# Nanobody mutations against an AlpA family regulator

The target is an AlpA family transcriptional regulator from Desulfuromonadales, or possibly one domain of it.

Target sequence: MKTQTRDNKNTETPATAEPFVSVKIAAEFLGIPENTCYKLALSRKVPSYKAGKLRRFKLSELAAWMESNRVAAGE

Starting nanobody and first reference, numbered sequentially along the chain: QVQLQESGGGLVQSGGSLRLSCAASRNVPRLYTMGWYRQAPGNQRELVASITLVGYTRYVDSVKGRFTISRDIAENTVYLQMNSLNPEDTAVYYCKGIGLARGRVVYYWGKGTQVTVSS

Co-folded model of the target and the binder:
């Protein structure tokens, strides 16, 4: 048993799982009205999760979506 | 330490134009949404305009048709073209950027630039 700690790297146990956020927080992040955010989620234009009647979001997925759909400079 | 730097404010006559710019320092991560807020003396800071990475824009009603927000994504920079200014537009204008760290929103604010519109 080497000073086991050589393996100080396999550390990733407490899943710092990214929290889900509400449509309000998602819309603020996206810079759009809540109703617009909700409509984009319903039409599957942005990634979302359905929890009963609620829509939930992960900000990292919304960020990736924006990167994939960014408008190139030069308008 | 200043992470967003505004420029372009100043004194202008009613009916005139100004163009505000806001550049993020190189140590600021990708900003997904950027915008402009303003605060007149005695008032709360209010949204003026915002623009997202995908090109969605929002404006407060009082500036629609007169102000245009745009951005240079590669330079992490946002602009506000202000036309047909009137004295009610007098305020300190603040740049805001919205980033992401570890799944959480991180907000960046500039120090503000004064815009004064004389009658």
């Amino acid at each position: 048993m080497k000073t086991q700690t050589r393996d100080n790297k396999n550390t990733e146990t407490p899943a710092t799982a990214e929290p889900f956020v509400s449509v309000k927080i998602a819309a603020e992040f996206l810079g759009i009205p809540e109703n617009t955010c909700y409509k984009l989620a319903l039409s599957r234009k942005v990634p979302s999760y359905k929890a009963g009647k609620l829509r939930r979001f992960k900000l990292s997925e919304l960020a990736a979506w924006m990167e994939s759909n960014r408008v190139a400079a030069g308008e | 330490q200043v992470q967003l730097q505004e420029s372009g404010g100043g004194l202008v006559q009613s009916g005139g134009s100004l163009r505000l710019s806001c550049a993020a320092s190189r140590n600021v991560p990708r900003l997904y949404t950027m915008g402009w807020y303003r605060q007149a003396p005695g008032n709360q800071r209010e949204l003026v305009a915002s623009i997202t990475l995908v090109g969605y824009t929002r404006y407060v009603d009082s500036v629609k048709g007169r102000f245009t927000i745009s951005r240079d994504i590669a330079e992490n920079t946002v602009y506000l073209q202000m036309n047909s200014l009137n004295p009610e537009d007098t305020a300190v204008y603040y740049c805001k950027g919205i980033g992401l760290a570890r799944g959480r929103v991180v907000y960046y604010w500039g120090k503000g630039t004064q815009v004064t519109v004389s009658s």

All structures and binding outcomes here are computed predictions, not measurements.

## The surface around target M66 and E67

Problem: Is the R30H+T52W candidate predicted to be better, worse or tied?

Solution: Worse. In the reference, binder R30 forms a salt bridge with target E67, and binder T52 rests against target L30 and G31. The candidate cannot be placed reliably. Histidine may weaken the charge pair and tryptophan may crowd the site, but their effects cannot be separated.

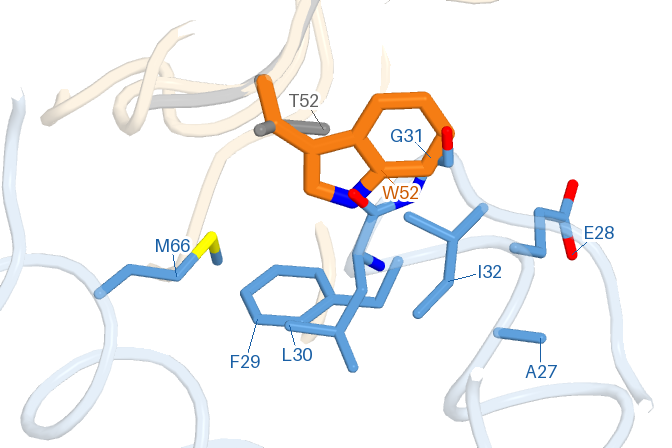
T52W overlaid on the reference pose near target L30, G31 and M66, with the old side chain gray, the new one orange and the target blue. In every panel, a dashed line is a polar contact in that particular model; the description keeps to bonds found in a majority of the models.

Problem: Should R30L be avoided?

Solution: Yes, predicted binding drops, and the pose becomes uncertain. Leucine cannot pair with target E67. That salt bridge seems to outweigh any repulsion between binder R30 and nearby target R70.

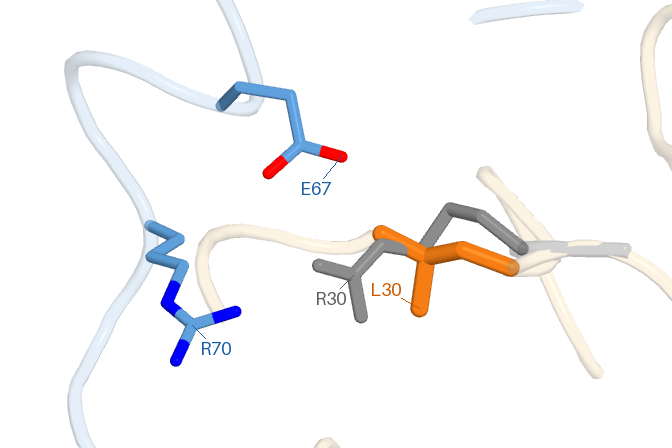
R30L overlaid on the reference pose beside target E67 and R70.

Problem: Is L53R a neutral change for binding?

Solution: No, it is predicted to be detrimental. L53, in CDR2, lies against target M66, E67 and R70 and makes a backbone hydrogen bond with target V71. Arginine yields no dependable pose, perhaps because it puts a long, charged side chain near a methionine and another arginine.

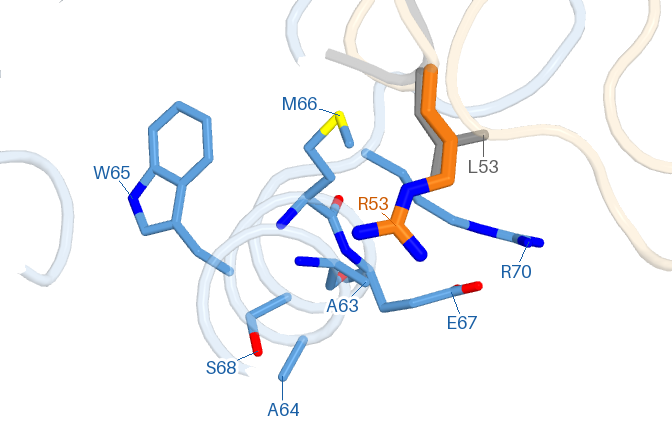
L53R overlaid on the reference pose near target M66, E67 and R70.

Problem: Does Y32S+G99K improve recognition of the target?

Solution: No, predicted recognition worsens greatly. Binder Y32 covers target F29, A63, M66 and E67, while binder G99 only grazes target F29. No convincing complex emerges. Losing the ring could leave a gap, and lysine could be hard to accommodate, so either may be responsible.

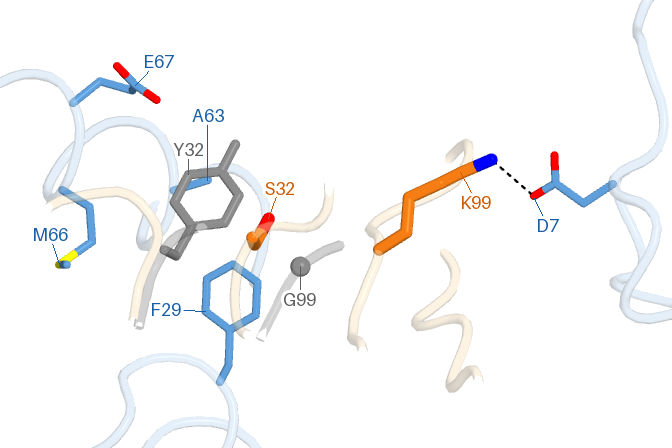
Y32S+G99K with target F29, A63, M66 and E67.

## CDR3 along target E28 and L59

Problem: With V105L, would the binder hold the target more firmly?

Solution: Yes, more firmly in the prediction. Valine only brushes target F29 and L59, whereas leucine settles against both, along with target I25 and E28. Its extra reach probably fills this largely hydrophobic patch. The candidate becomes the reference.

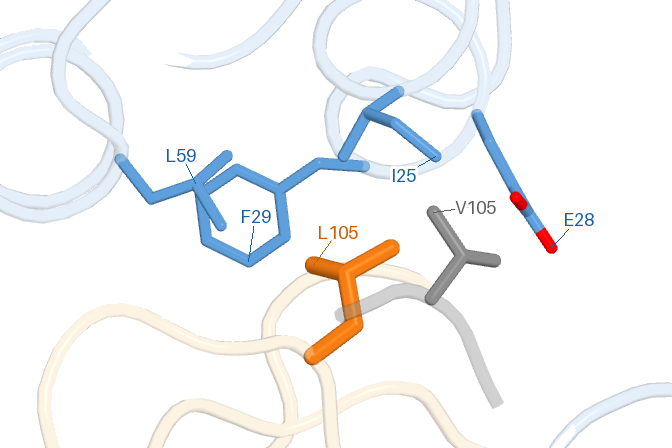
V105L among target I25, E28, F29 and L59.

Problem: Does R104L rate as better, worse or a tie?

Solution: A predicted tie. Arginine skims target L59, and leucine skims target P19 and L59. Neither buries much surface, which may explain the indifference. R104 stays.

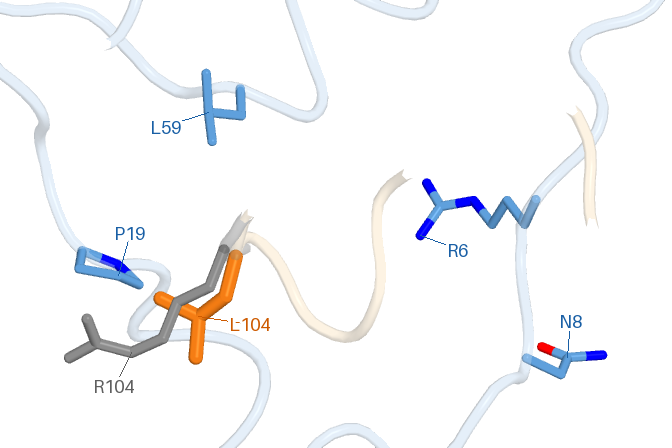
R104L near target P19 and L59.

Problem: Is Y107R a mutation to avoid?

Solution: No, it boosts predicted binding. Tyrosine lies against target E28 and hydrogen-bonds to it, while arginine forms a salt bridge there. Complementary charge may help, though other contacts shift too: binder T33 gains packing with target G31, and binder L105 loses it with target L59. This is the new reference.

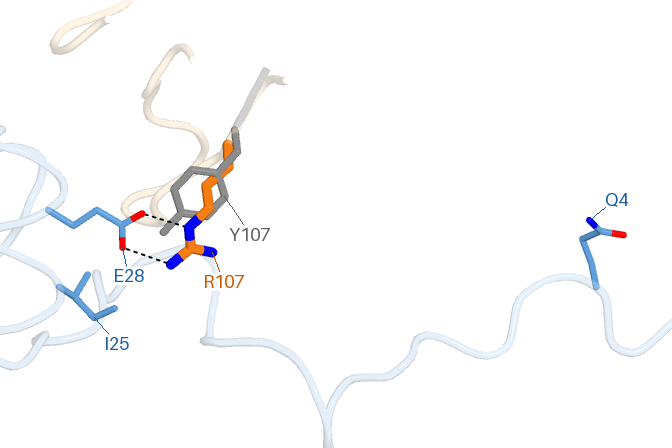
Y107R beside target I25 and E28.

## Target F29 and the adjoining loop

Problem: Is T52N+L100I neutral as far as binding goes?

Solution: No, it is predicted to be beneficial. Binder T52 sits against target G31, whereas N52 hydrogen-bonds to the target L30 backbone and touches target M66. Binder I100 keeps leucine's partners, target F29, L59 and S60. New hydrogen bonds also join binder Y32 to target E67, and binder T33 to the backbone of target L30 and G31. This richer network may explain the gain, but the candidate alone cannot divide the credit. Both mutations enter the reference.

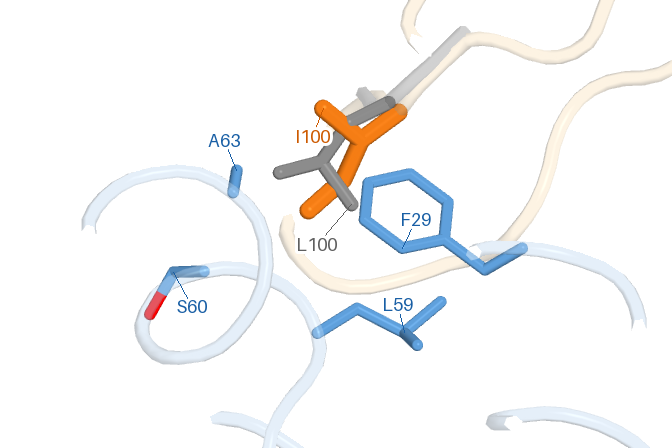
L100I against target F29, L59 and S60.

Problem: Does T33V confer better recognition?

Solution: No, computed recognition worsens. T33, in CDR1, hydrogen-bonds to the backbone of target F29, L30 and G31. Valine is similar in size and packs against the latter two, but makes none of those bonds, so the missing hydroxyl is the likely cause. Binder V54 also loses contact with target W65. T33 stays.

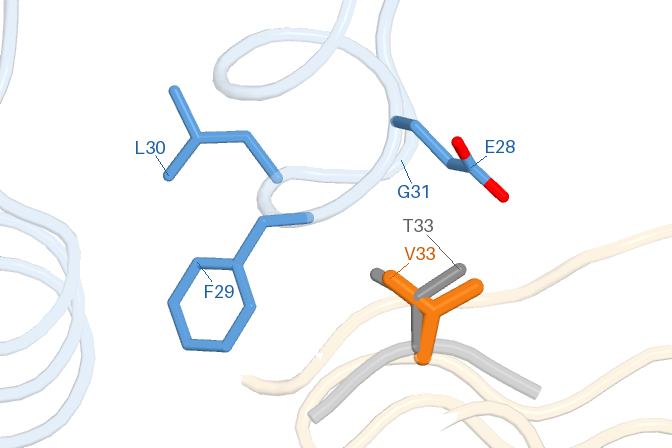
T33V beside target F29, L30 and G31.

Problem: Would I100R give a firmer grip?

Solution: No, the predicted grip is about the same. Arginine retains target F29, L59 and S60 and adds A63, its aliphatic stem perhaps standing in for isoleucine. Binder R107 gains packing with target E28, while binder Y32 loses its hydrogen bond to target E67. I100 is kept.

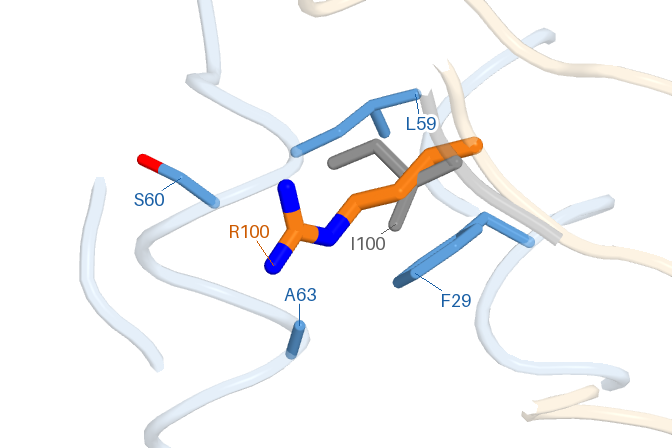
I100R with target F29, L59, S60 and A63.

## CDR2 beside target I32

Problem: How does Y56V compare: better, worse or tied?

Solution: Tied, by prediction. Tyrosine leans on target I32, which valine scarcely reaches. Binder T33 loses its bond to the target L30 backbone, and binder V54 parts from target W65. These contacts appear dispensable here. Y56 remains.

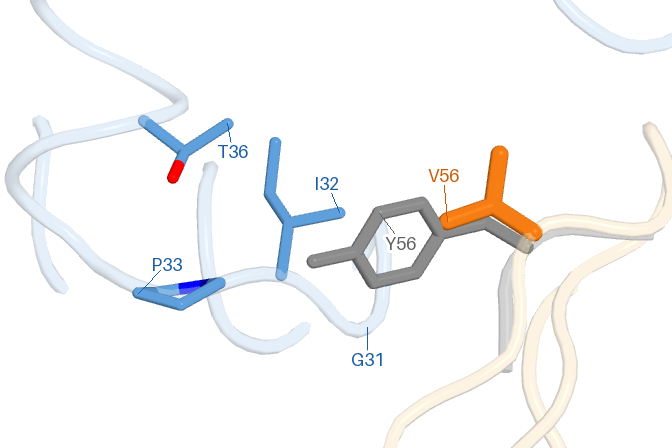
Y56V near target I32 and P33.

Problem: Should Y56I+R107L be ruled out?

Solution: Not necessarily, as it is predicted to be neutral. Binder I56 preserves packing with target I32, but binder L107 gives up the salt bridge and hardly meets target E28. Binder L105 regains target L59, while binder T33 loses its bond to the target G31 backbone. Gains may offset losses, or the bridge may matter less than Y107R suggested. Neither mutation is adopted.

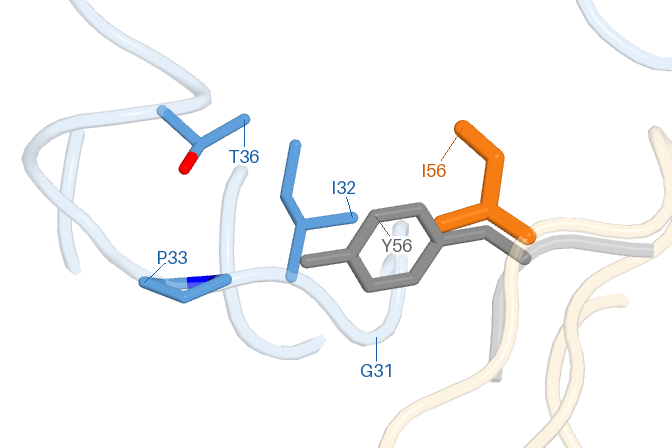
Y56I near target I32 and P33.

Problem: Is R58Q a neutral mutation?

Solution: Yes, neutral in the prediction. Both side chains lie against target I32 and P33, and glutamine adds a hydrogen bond to the target G31 backbone. The contacts do not explain why this brings no gain. R58 is retained.

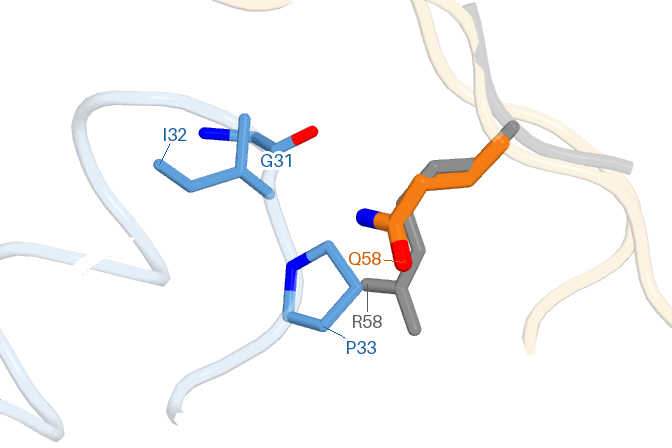
R58Q with target G31, I32 and P33.

## The patch around target E28 and F29

Problem: Does reverting with I100L improve recognition?

Solution: No, predicted recognition is essentially unaffected. Leucine meets the same target F29, L59 and S60, although binder Y32 loses its bond to target E67. Since the reversion costs little, T52N probably supplied most of the earlier paired gain. The reference keeps I100.

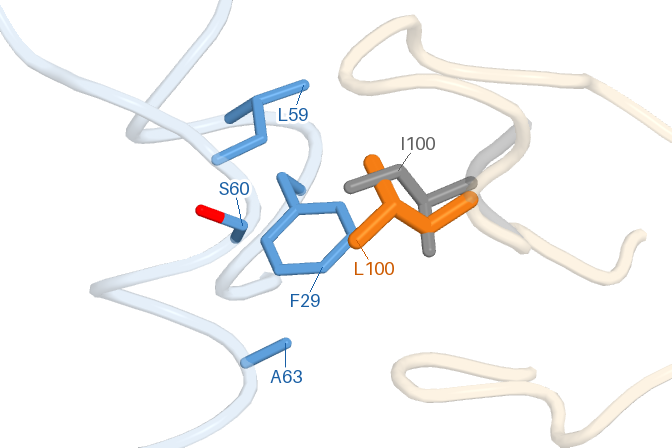
I100L against target F29, L59 and S60.

Problem: Would T33D+R107K make the binder hold on more firmly?

Solution: No, far less firmly by prediction, and the pose is unresolved. In the reference, binder T33 bonds to the backbone of target F29, L30 and G31, and binder R107 pairs with target E28. Lysine keeps the positive charge, whereas aspartate cannot normally donate hydrogen bonds and may repel backbone carbonyls. T33D is thus the likelier cause, though it is not tested alone. Both are discarded.

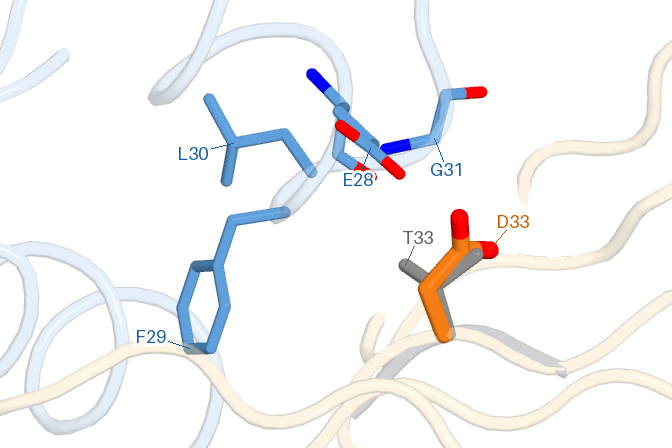
T33D overlaid on the reference pose near target F29, L30 and G31.

Problem: Is I98Y better, worse or a tie?

Solution: A computed tie. Isoleucine contacts target E28 and F29, while tyrosine keeps E28, adds a hydrogen bond to it and leaves F29. Binder T33 trades its packing and bond with target G31 for packing with target L30, and binder Y32 loses its bond to target E67. These changes may cancel out. I98 stays.

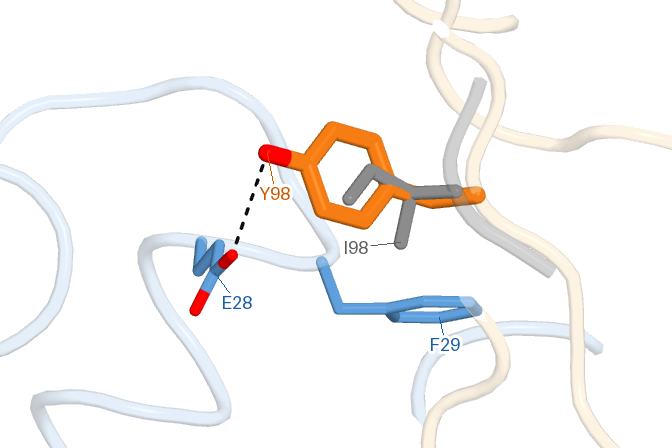
I98Y beside target E28 and F29.

## The whole interface

The best design carries T52N+L100I+V105L+Y107R. It is predicted to bind far better than the start, with a confidently modelled interface.

Final sequence: QVQLQESGGGLVQSGGSLRLSCAASRNVPRLYTMGWYRQAPGNQRELVASINLVGYTRYVDSVKGRFTISRDIAENTVYLQMNSLNPEDTAVYYCKGIGIARGRLVRYWGKGTQVTVSS

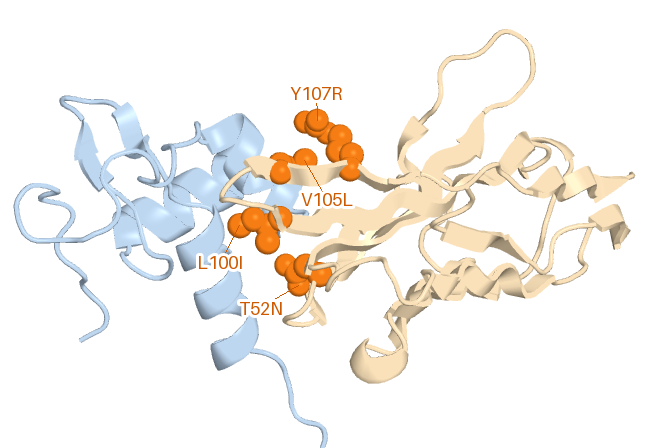
The final complex, with the target pale blue, the binder pale orange and the side chains that differ from the start as orange spheres.

The predictions favor hydrophobic cover for target F29 and M66. Binder L105 reaches the patch at target I25 and F29 better than valine does, L53 suits the M66 surface, and the Y32 ring spans F29 and M66.

Along the target backbone from F29 to G31, they favor compact, uncharged hydrogen-bonding side chains: threonine at binder position 33 and asparagine at 52. They also favor binder R30 opposite target E67, and arginine over tyrosine at binder position 107. R107 and binder K96 both pair with target E28, though the R107 bridge appears replaceable. Binder positions 56, 58, 98, 100 and 104 tolerate the substitutions tried.

The predictions argue against removing the charge at binder position 30, putting arginine at 53 or losing the hydroxyl at 33. The pairs R30H+T52W and, especially, Y32S+G99K and T33D+R107K are also disfavored.